Side-chain changes in a nanobody directed at a DUF1871 protein

The target was a DUF1871 domain-containing protein from Bacteroidota: MNEELIEKVKQILTEWNPLGDYASEVEDLNNYETEAIDILFYLNKKSSVERINKVMVEIVSDAFGLLDDFEDTLQYAEKIKKSLNE

The starting binder was a 119-residue nanobody: QVQLVESGGGLVQAGGTLKLSCAASGSISSLSSMAWYRQAPGKQRELVASILKLGFTGYADSVKGRFTISKDNAENTLYLRMNSLKPEDTAVYYCKATYYEGGVRSDYWGQGTQVTVSS

Predicted starting complex, target first:
Amino acid sequence: MNEELIEKVKQILTEWNPLGDYASEVEDLNNYETEAIDILFYLNKKSSVERINKVMVEIVSDAFGLLDDFEDTLQYAEKIKKSLNE
Amino acid sequence: QVQLVESGGGLVQAGGTLKLSCAASGSISSLSSMAWYRQAPGKQRELVASILKLGFTGYADSVKGRFTISKDNAENTLYLRMNSLKPEDTAVYYCKATYYEGGVRSDYWGQGTQVTVSS
């Protein structure tokens, strides 16, 4: 697993901020490091933005018990796609 | 309250095929993801393949293109079809299920099934 790629995905998830104000209540969140690693396991350079978005949303919603009704998540999936090809 | 029972391991020649099964029982309506791990003698347990609730799959680089993970939701059974087996695939293979309820994540492990690949 590429450490630089993990850090980029952590930054993207932090920018997305799916937990909002509740982020401060999660012990050892570390900018969504666990979720970034988990998301990347399902992806490769050929993964579509749509696949990335669905994987990202499922992992984050399952990890934190959230409803998967997030808005405008495709922009973050696009950033992950770009990071996979750098 | 999830029980996992693996089966399908055995001895096979290099280049051969095996299909592992993992039957899940108990309170399984809340399962989030399921995975196969393996542990070779003297090595750490490693993730081999995983499948999300929505069916997206992931594979370790060492098995990509050779192994296929799948799940039968009607039978609550996880499978790992292993093709083109190599001696380095020799390990105990473990089924893992992630149980999720009310914001609390729990992992459950099977007892493992031995896969031995002879040259």

The site was largely helical, combining the target's aromatic F41 and Y42, basic R51 and K54, aliphatic V55 and I59, and acidic E58 and D62, followed by A63, F64 and the loop residue G65. The nanobody met it chiefly through CDR2, supported by CDR1, CDR3 and framework residue L47. Numbering is sequential along each chain, not by an antibody scheme. All structures and effects on binding were computed rather than measured. Each step was compared with the parent sequence, the best design up to that point.

1. S32N/G58D/Y100R, spanning all three CDRs, made predicted affinity much lower and was discarded. The binder's S32 had hydrogen-bonded to target D62, its G58 had grazed F41 and Y42, and its Y100 had rested on D62 and A63. The variant could not be placed reliably, and no single change could be blamed.

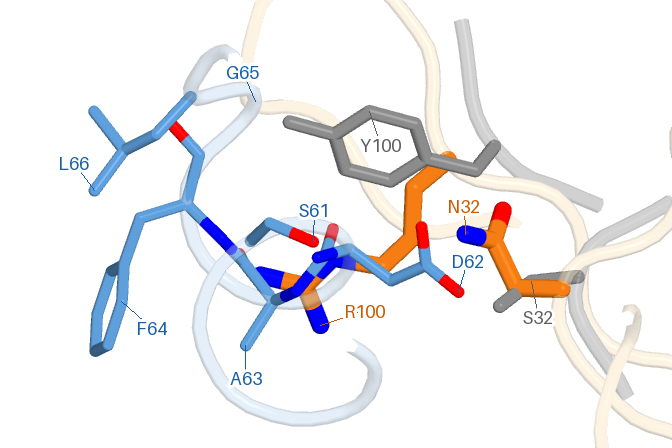
Y100R and S32N overlaid on the parent's pose near target D62 and A63, with old side chains gray, new ones orange and target residues blue. The close-ups each come from a single predicted structure, whose polar contacts are dashed; the text follows the consensus of the predictions, so the two can differ.

2. With S50M/T57W/Y100N, computed binding went down sharply, and the parent sequence stayed. In CDR2, S50 had lain against target F41 and Y42, hydrogen-bonding to the latter, while T57 had bonded through its backbone to target R51. No dependable pose remained to show what the replacements did.

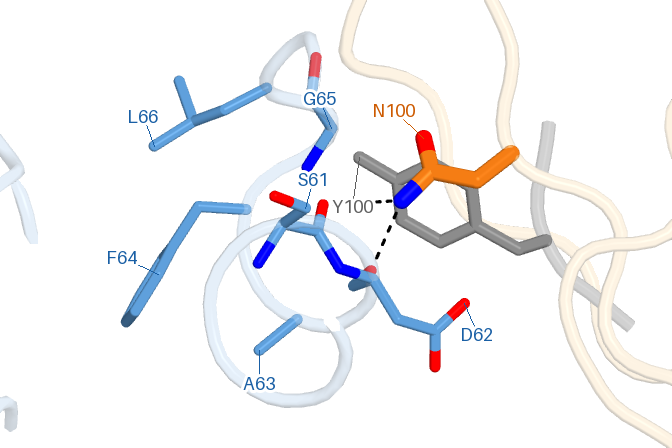
Y100N beside target residues S61 to L66.

3. Y100R alone was expected to give a stronger binder and was adopted. Where tyrosine had only packed against target D62 and A63, this CDR3 arginine hydrogen-bonded to the backbone of both and lay against D62 and G65. A long, positive hydrogen-bond donor plausibly suited the carbonyls at this acidic helix end.

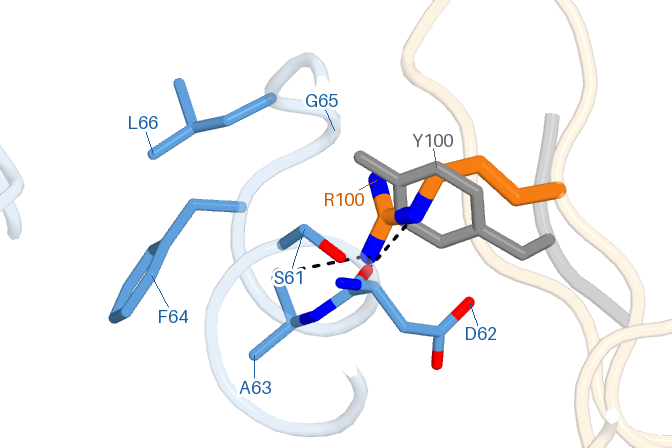
Y100R with target D62, A63 and G65.

4. Predicted affinity was higher for K53R/L54S/S106D, which became the parent sequence. Both CDR2 positions kept their backbone bonds to target E58, while R53 added a salt bridge to target D62 and S54 exchanged leucine's packing for another hydrogen bond to E58. Binder position 106 had no lasting contact before or after. The polar gains may have outweighed the loss of packing by binder L52 on V55 and R100 on G65.

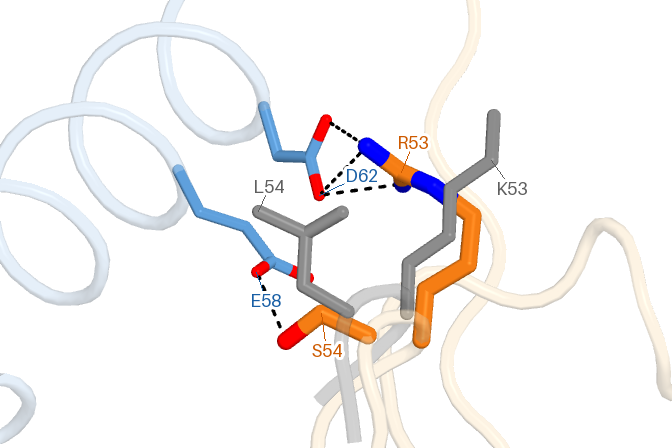
K53R and L54S with target E58 and D62.

5. Computed binding went up with L31M/T57Q/Y99T, and all three were carried forward. The changed positions offered little explanation: 31 (CDR1) and 99 (CDR3) made no persistent contact, and Q57 kept the backbone bond to target R51. The effect may have been indirect, since target D62 gained a hydrogen bond from binder S32 and a salt bridge from R105, while losing its bridge to R53.

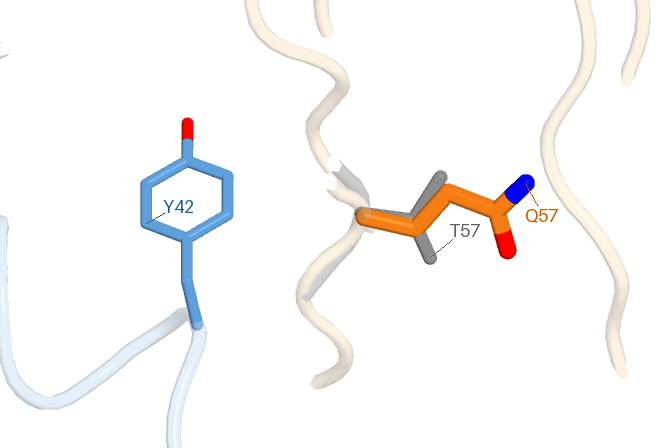
T57Q near target Y42.

6. F56R was expected to be a much weaker binder and was rejected. The CDR2 phenylalanine had covered target R51, K54 and V55. Arginine formed a salt bridge with target E58, but gave up R51 and V55 and brought like charge close to K54. The nonpolar stems of those basic residues, together with the valine, apparently favored a neutral ring.

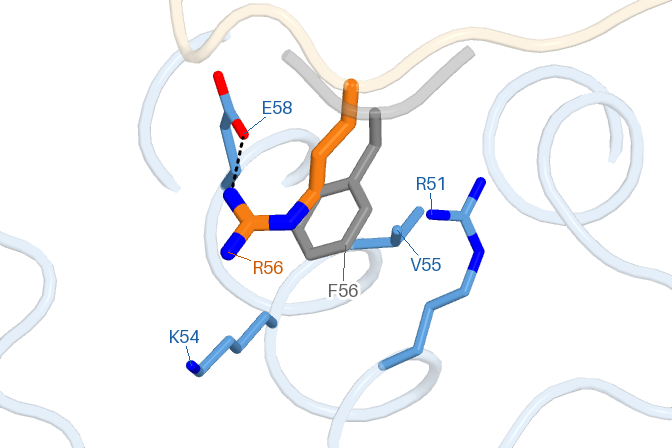
F56R among target R51, K54, V55 and E58.

7. R100M lowered predicted affinity, so arginine stayed. Methionine packed against target D62 and A63 but lacked arginine's backbone hydrogen bonds and the salt bridge it by then made with D62. A long side chain without polar groups seemed insufficient here.

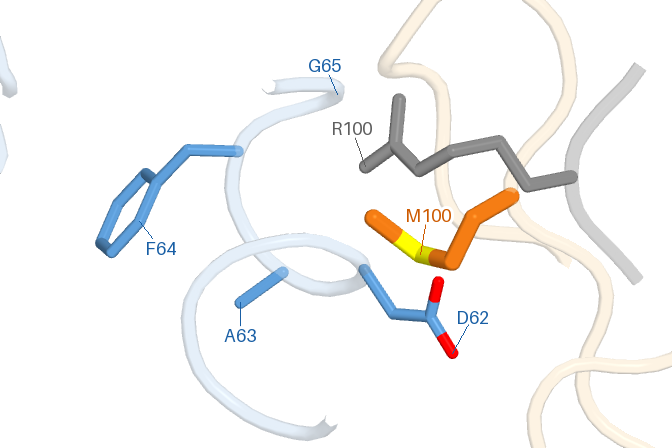
R100M beside target residues D62 to G65.

8. For S32N/S54L/Q57T, computed binding went down, and the set was dropped. Binder N32 bonded to the backbone of target D62, L54 traded serine's extra hydrogen bond to target E58 for packing, and T57 kept the backbone bond to R51. The lost serine bond may have mattered, although the changes were not separated.

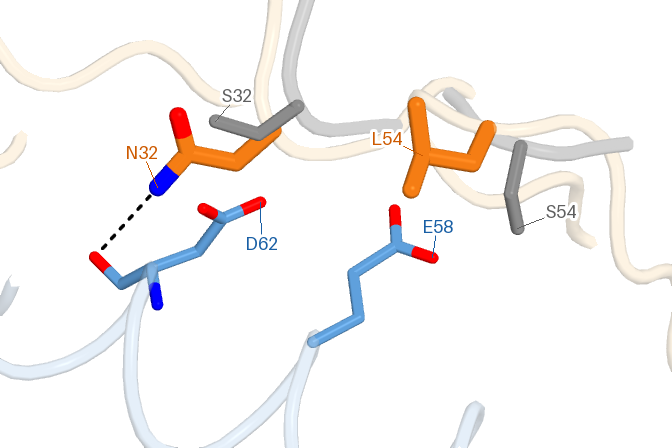
S32N and S54L with target E58 and D62.

9. G58M gave a far lower predicted affinity and was not kept. The CDR2 glycine had only brushed target F41 and Y42, and methionine left no credible pose. There was probably no room for a side chain, or the backbone needed glycine's flexibility. Either would also fit G58D in step 1.

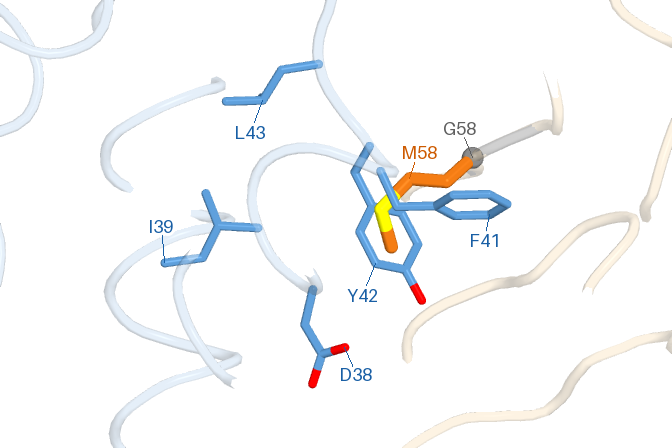
G58M overlaid on the parent's pose near target F41 and Y42.

10. R105K left computed binding about the same, and the parent sequence was retained. Lysine reproduced this CDR3 arginine's salt bridge to target D62, suggesting that either positive group could serve.

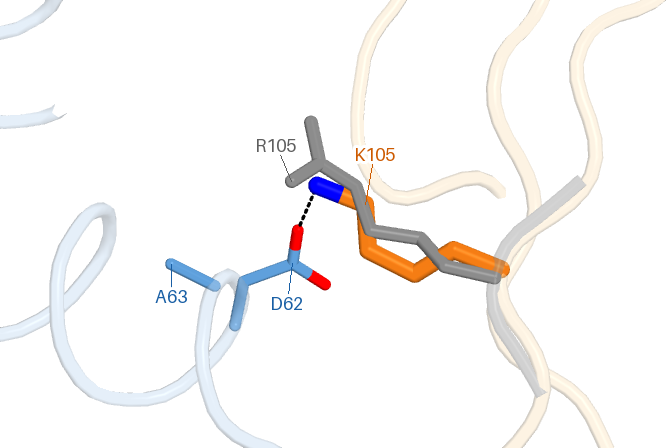
R105K beside target D62 and A63.

11. R53W was expected to be a weaker binder and was set aside. The backbone bond to target E58 survived, so the contacts did not explain the decline. Removing a positive charge near target E58 and D62 was one possible cause.

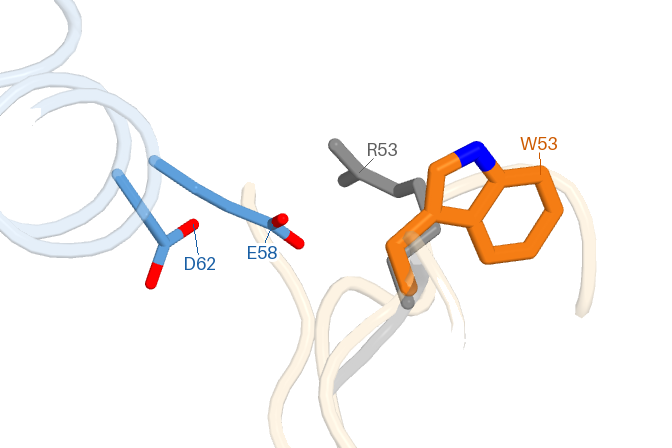
R53W near target E58 and D62.

12. Computed binding fell steeply with L52V, which was rejected. The CDR2 leucine had packed against target Y42, E58 and I59, whereas the shorter valine no longer reached I59. Hydrophobic character apparently had to come with enough length.

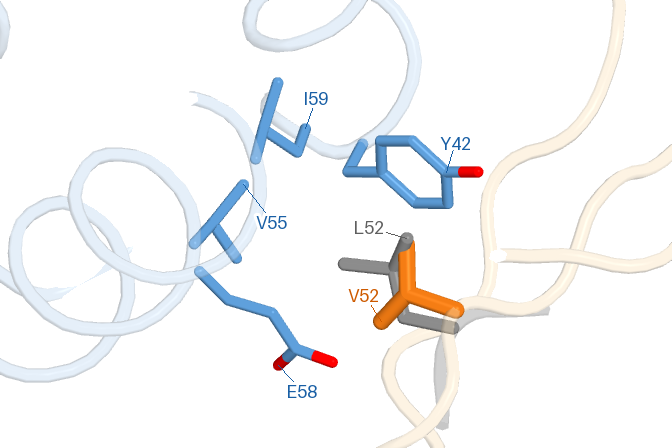
L52V among target Y42, V55, E58 and I59.

13. L52D made predicted affinity much lower, and leucine stayed. Aspartate packed only against target Y42 and placed negative charge beside E58, while binder R53 lost its backbone bond to that glutamate. Repulsion probably compounded the poor filling seen with valine.

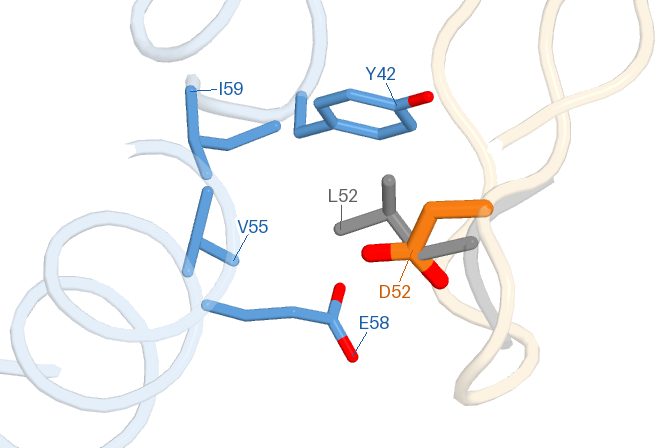
L52D with target Y42, V55, E58 and I59.

14. S50K/R100W/R105L was expected to be a far weaker binder and was discarded. Binder K50 gained a salt bridge to target D38 but lost the hydrogen bond to Y42. W100 packed on target A63, F64 and G65 without arginine's polar bonds, and L105 only skimmed D62 and A63. The new contacts seemed a poor exchange for the lost hydrogen bonds and both CDR3 bridges to D62.

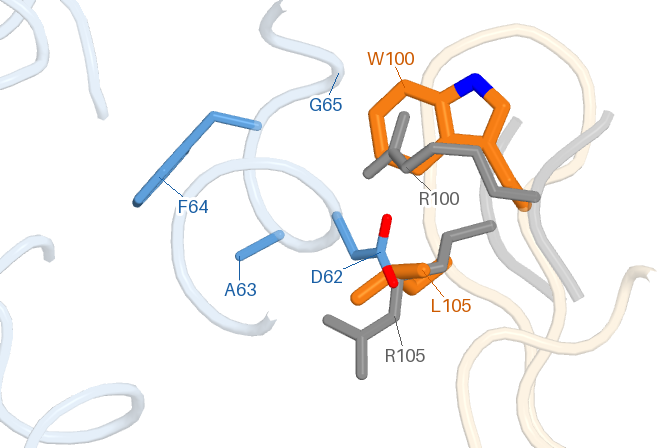
R100W and R105L beside target residues D62 to G65.

15. Predicted affinity was lower after S54L/R100Y/D106S, three reversions that were not kept. Packing replaced the extra hydrogen bond from binder position 54 to target E58, and the polar bonds from position 100 to D62 and A63. Position 106 remained without steady contact. The result agreed with steps 3 and 4 in favoring polar partners here.

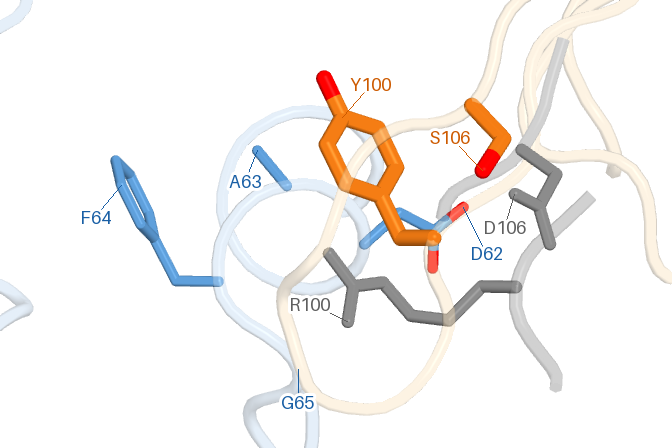
R100Y and D106S, with target residues D62 to G65.

16. S50E/F56K/G58V sent computed binding far down, leaving the parent sequence in place. No trustworthy pose emerged. The changes enlarged two small CDR2 residues facing target F41 and Y42 and replaced the ring over R51, K54 and V55 with a positive charge, so several causes were plausible.

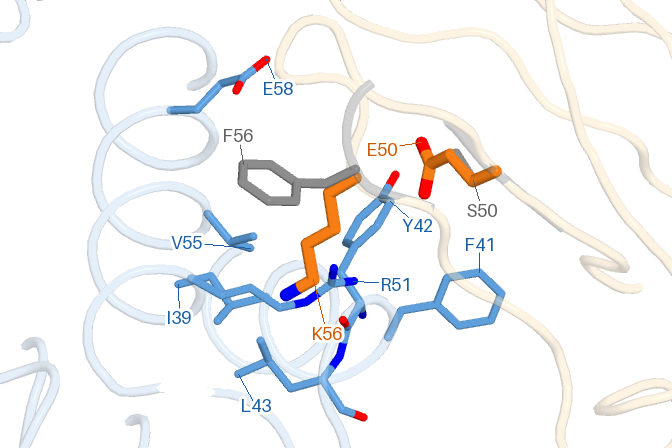
F56K and S50E overlaid on the parent's pose near target F41, Y42, R51, V55 and E58.

17. With S50F, predicted affinity was much lower, and serine was retained. The variant could not be positioned with confidence. Phenylalanine lacked the hydroxyl for bonding to target Y42 and probably crowded F41 and Y42, consistent with the decline of every variant that enlarged binder position 50.

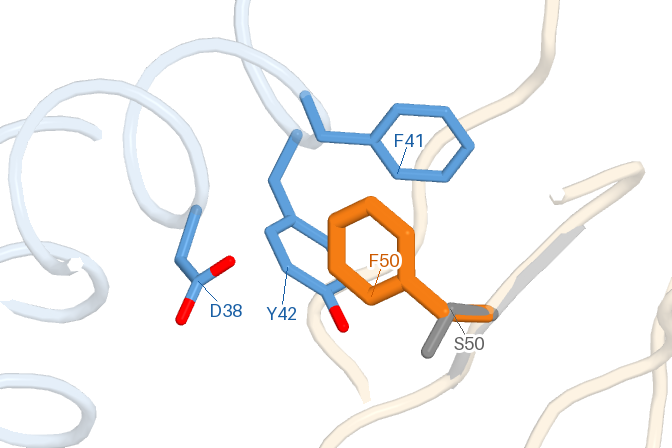
S50F overlaid on the parent's pose near target D38, F41 and Y42.

The best design overall came from step 5 and carried L31M/K53R/L54S/T57Q/Y99T/Y100R/S106D. It had a confidently modelled interface and was expected to be a much stronger binder than the starting nanobody.

Its sequence was: QVQLVESGGGLVQAGGTLKLSCAASGSISSMSSMAWYRQAPGKQRELVASILRSGFQGYADSVKGRFTISKDNAENTLYLRMNSLKPEDTAVYYCKATTREGGVRDDYWGQGTQVTVSS

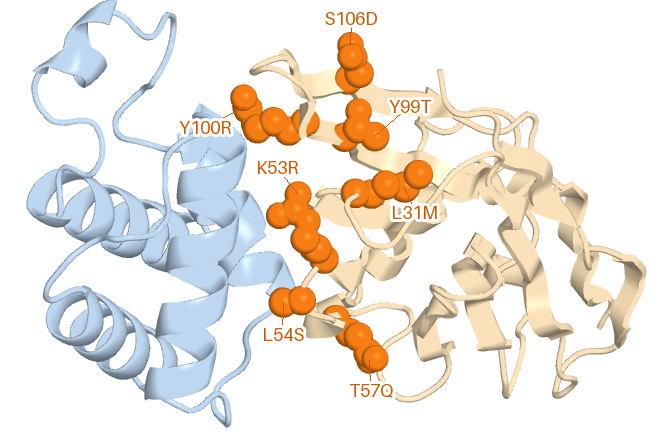
The final complex, with the target pale blue, the binder pale orange and side chains that differ from the start as orange spheres.

Overall, the predictions favored a close-fitting CDR2 flanked by polar partners for the target's acidic residues. Beside binder L47, small S50 and G58 suited target F41 and Y42. Binder L52 supplied the hydrophobic reach to target I59, and F56 a neutral ring over R51, K54 and V55. Target E58 and D62 were best served by positive charges and hydrogen-bond donors: arginine at binder positions 53 and 100, arginine or lysine at 105 and, less certainly, serine at 32 and 54. The predictions disfavored bulk at binder positions 50 and 58, a shorter or acidic residue at 52, positive charge at 56, and nonpolar replacements for the arginines near target D62.